# Redesigning a nanobody against a histidine kinase

The target, from a Thermoclostridium stercorarium histidine kinase: MSSQSRLIQQKQSEQAYKRLMTSLSHDVKTPLASLVGYLEAVESKMVTGAEKEEYIRVAMEKAHHLKDFVTALFEWVKLDAGEQYFSF

The starting binder, a 122-residue nanobody: QVQLVESGGGVVQAGGSLRLSCAASGSNVSILIMAWYRQAPGNVRRLVAAIIPETGRTNYEDSVRGRFTISRDNAENTVSLQMNSLKPEDTAIYYCNVRALDLDTLRVEDSWGQGTQVTVSS

Modelled complex:
């Protein structure tokens, strides 16, 4: 295995990591933007009564999905970090 | 930051029509609300019409309902105000407003156009 071949494999691995980070960032930002959009509509008084309550319900639903995503990400990170060290 | 470029103002006779346009530009933002405000001499700036890109929901000041139509194009970066059956009391400086989430800082920010004069003569 030549030094050039090893460098090519390292660059390909770095590109795959960057694509993963971009995808994870998008998975957080999209529901966040939607959540904030619903709440801004309520705060700006564009919706009232039952429509306001529905907007708040949708925003809460998106917040719970985001919380679940973040929770799962932290559990995955803790398992990976635990394999590398375990100081108290 | 979103930068806004307004166009379409001018002088028109009562009963006439004008179309205002506002092009929004900015990187890594999510547009939450697009709106038009107006300010007549000696008065505060007041909401005329707004649209929520996420849902398509529109809202109008009572005095313009049925005469004005706010719309956003499919690219979601341009908002227009079609103003029909114009009256002298519609004379004002019209301002484009965009409320956006900056996806780098996660802050909600308002951006304003410089304003365009609409004058309706009798």
């Amino acid at each position: 295995m030549s030094s050039q071949s090893r460098l090519i494999q390292q660059k390909q691995s770095e590109q795959a990591y960057k694509r993963l980070m971009t995808s994870l960032s998008h998975d957080v930002k999209t529901p966040l933007a939607s959540l904030v959009g619903y709440l801004e509509a309520v705060e700006s008084k564009m919706v009232t009564g039952a429509e306001k309550e529905e907007y708040i319900r949708v925003a809460m639903e998106k917040a719970h999905h985001l919380k679940d995503f973040v929770t799962a990400l932290f559990e995955w990170v803790k398992l990976d970090a635990g394999e590398q060290y375990f100081s108290f | 930051q979103v930068q806004l470029v307004e166009s379409g103002g001018g002088v028109v006779q009562a009963g006439g029509s004008l179309r205002l346009s506002c092009a929004a530009s900015g990187s890594n933002v999510s547009i939450l609300i697009m709106a038009w405000y107006r300010q007549a001499p000696g008065n505060v700036r007041r909401l005329v019409a707004a649209i929520i890109p996420e849902t398509g929901r529109t809202n109008y000041e009572d005095s313009v309902r049925g005469r004005f139509t706010i719309s956003r194009d499919n690219a979601e970066n341009t908002v227009s105000l079609q103003m029909n059956s114009l009256k002298p009391e519609d004379t004002a400086i019209y301002y484009c407003n965009v409320r956006a989430l900056d996806l780098d800082t996660l802050r909600v920010e308002d951006s304003w156009g410089q304003g365009t004069q609409v004058t309706v003569s009798s």

The site is mostly helical, with a loop carrying target M46 and V47. The binder's first recognition loop, CDR1, meets target G37, E40 and M46. CDR2 also touches M46 and reaches S34, Y38, A41, E51 and Y55, while CDR3 lies along the target helix from K29 to S44. Numbering is sequential along each chain and follows no antibody scheme.

All structures and binding outcomes here are computed predictions, not laboratory measurements. Each design makes one or two replacements in the parent, the best design so far.

## A50M+E54Y

Is the binder predicted to bind better with A50M+E54Y? No, worse. In the parent, binder A50 touches target M46, while binder E54 hydrogen-bonds to target S34 and rests against Y38. The variant has no reliable pose, so crowding by the larger side chains is only a possible explanation.

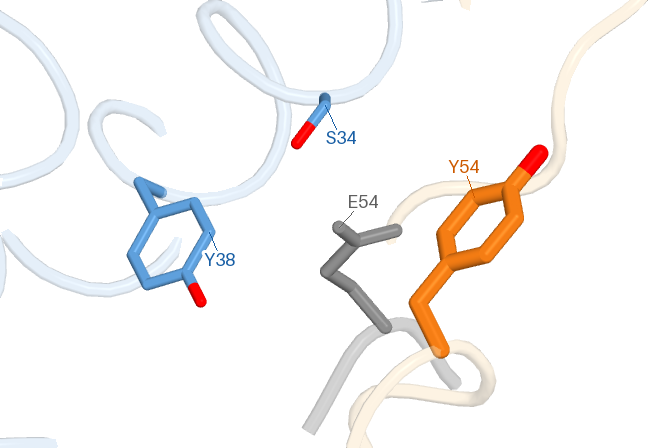
E54Y laid onto the parent's pose, with the old side chain gray, the new one orange, and target S34 and Y38 blue. These views use one predicted model apiece and draw its polar contacts as dashes; the text counts only contacts that most of the models share.

## I52F+E54D

How should I52F+E54D rank against the parent in predicted binding? Below it. Binder I52 normally sits against target A41 and M46, and the new contacts are uncertain. Aspartate keeps the charge of binder E54 but may be too short to reach target S34, although either replacement could be responsible.

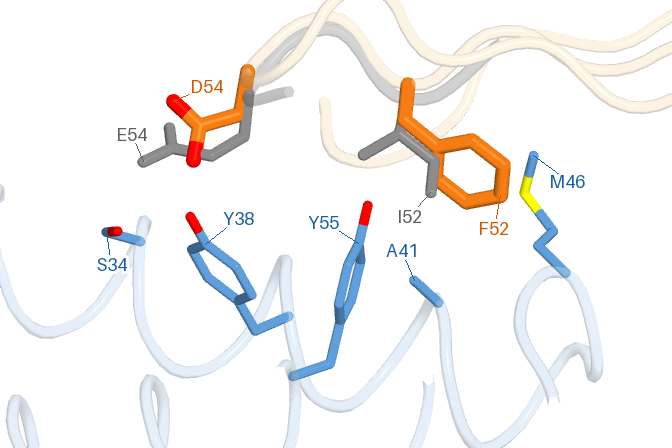
I52F+E54D laid onto the parent's pose, near target S34, Y38, A41 and M46.

## L32F+I33L

Would L32F+I33L outcompete the parent for the target? No, it is expected to lose. Binder L32 lies over target G37, and binder I33 against target E40 and M46. No dependable pose emerges. Both replacements stay hydrophobic, which suggests that shape matters at one or both positions.

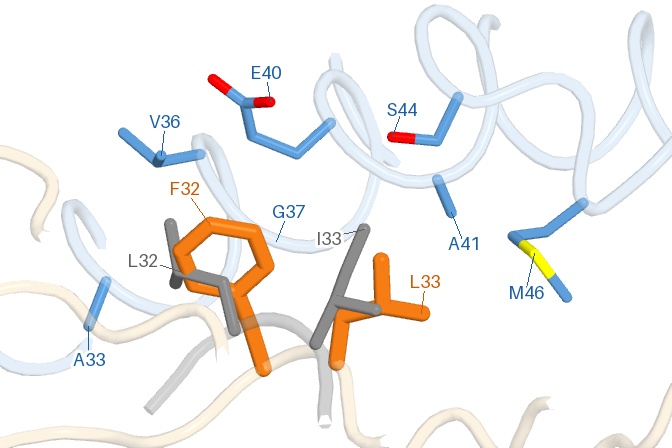
L32F+I33L beside target G37, E40 and M46.

## I33V+A50V

Does I33V+A50V give better affinity than the parent has? No, predicted affinity is poorer. Both binder positions touch target M46 in the parent. Shrinking one and enlarging the other may spoil the fit around that methionine, but the variant cannot be placed well enough to tell.

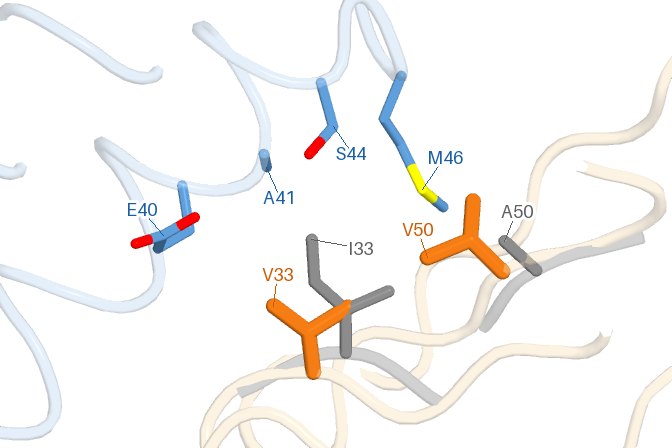
I33V+A50V with target E40, A41, S44 and M46.

## E54D+T55V

Does E54D+T55V show enhanced affinity over the parent? No, computed affinity is diminished. Binder T55 touches target Y38 and Y55 and hydrogen-bonds to the latter. Valine has a similar shape but no hydroxyl, and shortening binder E54 puts its bond to target S34 at risk too. With the pose unresolved, both explanations remain inferences.

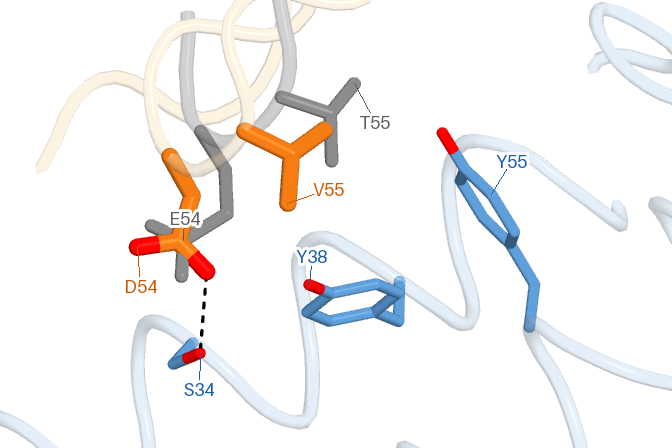
E54D+T55V near target S34, Y38 and Y55.

## L101F

Is L101F better, worse or tied with the parent in predicted binding? Better. Binder L101 touches only target A33, whereas phenylalanine also reaches target L32 and V36. The broad ring probably covers this hydrophobic face of the helix more fully. L101F is carried forward.

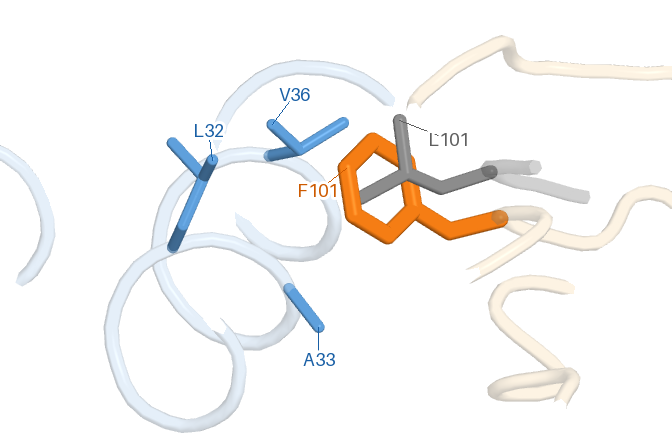
L101F with target L32, A33 and V36.

## I52M+T55F

Does the binder hold the target better with I52M+T55F? No, the prediction is far worse, with no trustworthy pose. A flexible chain replaces the branched one beside target A41 and M46, and a bulky ring replaces the threonine bonded to target Y55. Either could disturb the fit of CDR2.

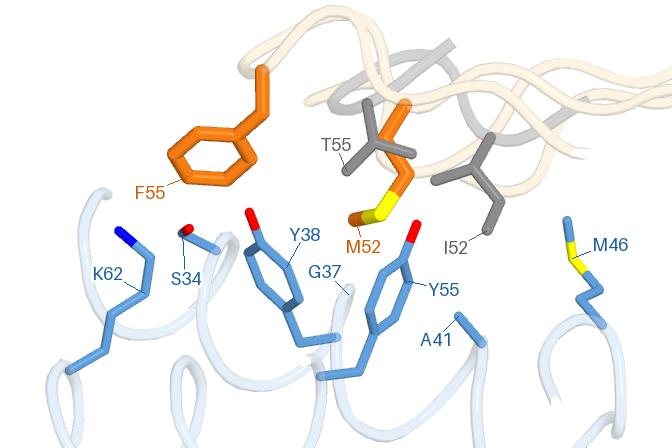
I52M+T55F among target Y38, A41, M46 and Y55.

## I33W+R99V

Where should I33W+R99V rank in modelled binding? Below the parent. Binder R99 forms a salt bridge with target E40 and a hydrogen bond to S44, neither of which a valine side chain can make. Tryptophan may also be too large for the space beside target E40 and M46, though its placement is uncertain.

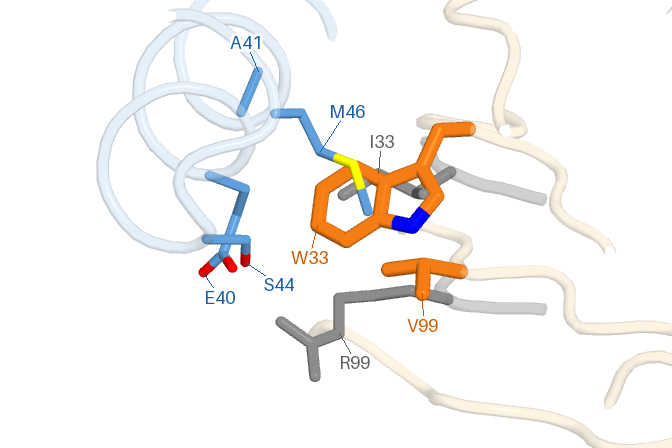
I33W+R99V beside target E40, S44 and M46.

## I52F+R57K

Would I52F+R57K outcompete the parent? Yes, the prediction suggests it would. Binder F52 keeps the contacts with target A41 and M46 and adds G37, Y38 and Y55. Binder K57 retains the salt bridge to target E51, gives up a hydrogen bond to the M46 backbone, and now touches V47.

Elsewhere, binder I33 and N59 gain contact with target A41 and M46 respectively, while binder R99 loses its bond to target S44 and binder V108 leaves target E40. The ring plausibly fills a hydrophobic hollow, but neither replacement is tested alone, and I52F lost when paired with E54D. Both I52F and R57K are carried forward.

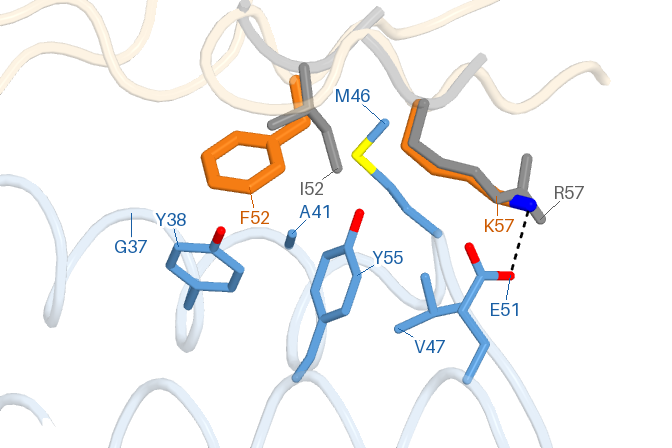
I52F+R57K with target G37, Y38, A41, M46, V47, E51 and Y55.

## T55L

Does T55L improve on the parent's affinity? No, predicted affinity is far poorer, and no clear pose forms. This replacement isolates binder position 55. Leucine cannot hydrogen-bond to target Y55, and its extra bulk may crowd target Y38.

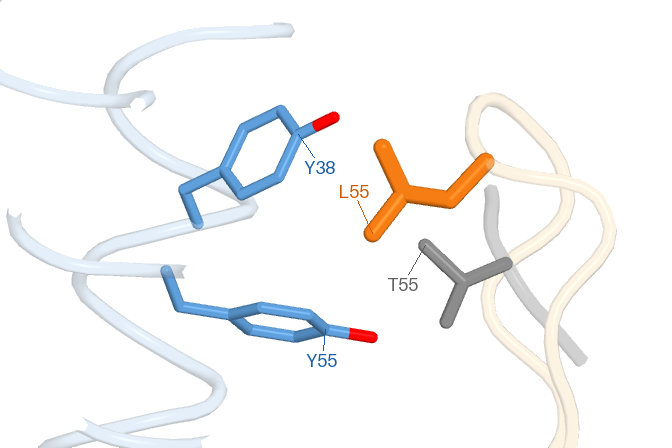
T55L beside target Y38 and Y55.

## L32Y+F101Y

Is affinity enhanced by L32Y+F101Y? No, it is predicted to be greatly diminished. In the parent, binder L32 covers target G37, and binder F101 covers target L32, A33 and V36. Tyrosines might bury unpartnered hydroxyls on this nonpolar surface, but there is no reliable structure to confirm it.

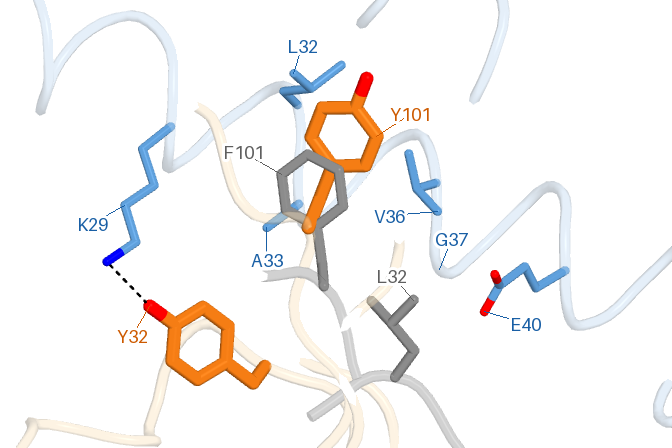
L32Y+F101Y near target L32, A33, V36 and G37.

## F52W+R99N

Which describes the predicted binding of F52W+R99N: better, worse or tied? Worse, by a wide margin. Tryptophan may overfill the space that binder F52 occupies, and neutral asparagine cannot keep the salt bridge to target E40. The new contacts are unresolved.

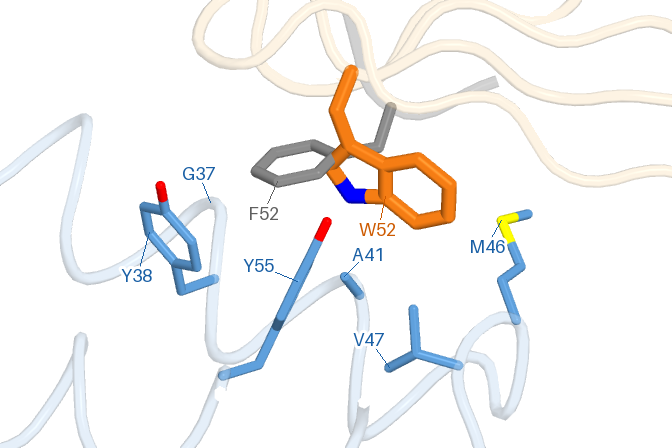
F52W among target G37, Y38, A41, M46 and Y55.

## T55I

Is the binder expected to bind better with T55I? No, far worse, and without a settled pose. Isoleucine branches as threonine does, so branching alone is not enough. Every replacement tried at binder position 55 removes the hydroxyl, pointing to the hydrogen bond with target Y55 as a likely need.

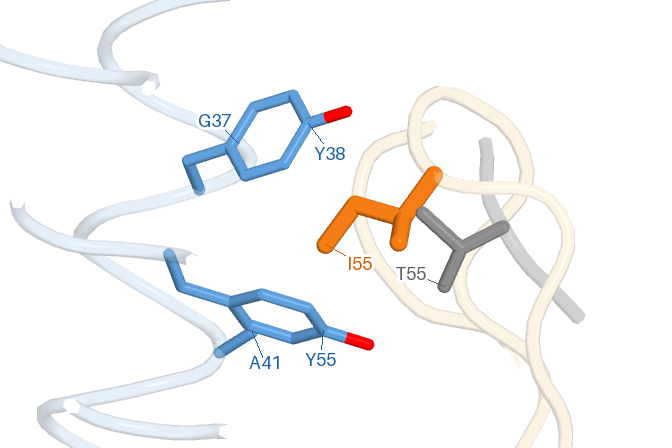
T55I with target G37, Y38, A41 and Y55.

## F52W

How should F52W alone rank in computed binding? Far below the parent. Binder R99 is intact here, so tryptophan is sufficient to cause a large loss. Its position is uncertain, but the double ring probably fits poorly among target Y38, A41, M46 and Y55.

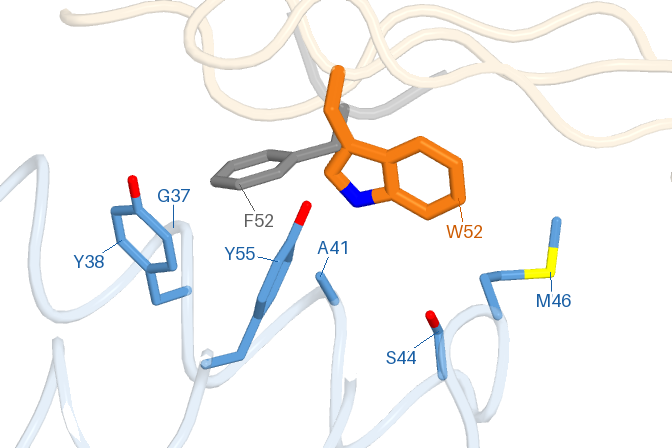
F52W near target Y38, A41, S44, M46 and Y55.

## F52N

Would F52N outcompete the parent? No, it is predicted to lose heavily, with no convincing pose. Small, polar asparagine presumably cannot replace the ring's contact with target A41, M46 and the two tyrosines. Together with F52W, this suggests a hollow that selects for both size and nonpolar character.

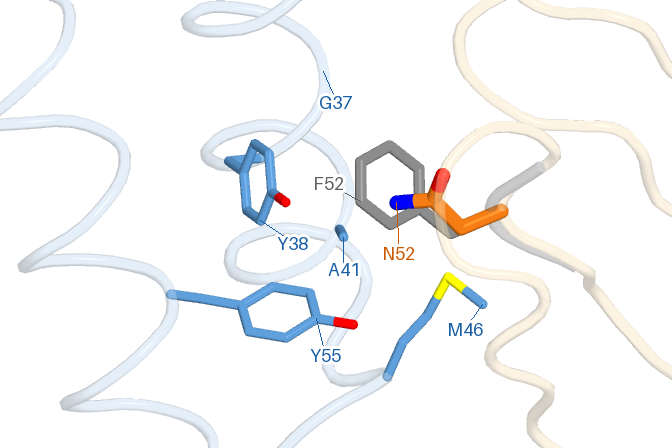
F52N laid onto the parent's pose, with target Y38, A41, M46 and Y55.

## P53T+R99K

Does P53T+R99K give better affinity than the parent has? Yes, predicted affinity is better. Binder position 53 makes no steady target contact before or after. Binder K99 only grazes target E40 and S44, giving up arginine's salt bridge, while binder V108 regains contact with target E40. These contacts do not readily explain the gain, and neither replacement can be credited alone. Both are kept.

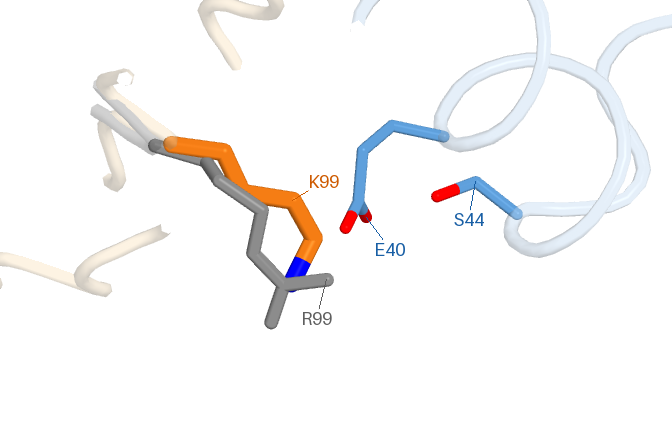
R99K beside target E40 and S44.

## The final design and what the target favors

The best design carries I52F+P53T+R57K+R99K+L101F. It is predicted to bind far better than the start, with moderate confidence in its modelled interface.

Its sequence: QVQLVESGGGVVQAGGSLRLSCAASGSNVSILIMAWYRQAPGNVRRLVAAIFTETGKTNYEDSVRGRFTISRDNAENTVSLQMNSLKPEDTAIYYCNVKAFDLDTLRVEDSWGQGTQVTVSS

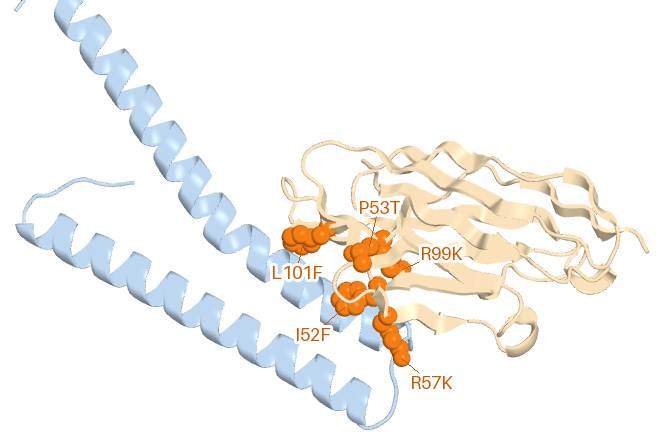
The final complex, with the target pale blue, the binder pale orange, and side chains that differ from the start as orange spheres.

The predictions favor phenylalanine at two binder positions: 101, against target L32, A33 and V36, and 52, among target G37, Y38, A41, M46 and Y55. They also favor a small hydroxyl-bearing side chain at binder 55, where threonine bonds to target Y55. The best design keeps binder E54 bonded to target S34 and a positive charge at binder 57 facing target E51. The salt bridge from binder 99 appears dispensable, at least with lysine there alongside T53.

The clearest things to avoid are tryptophan or asparagine at binder 52 and larger hydrophobic side chains at 55. The predictions also favor leaving binder L32, I33, A50 and E54 alone and keeping tyrosine out of 101, although that evidence comes only from paired replacements.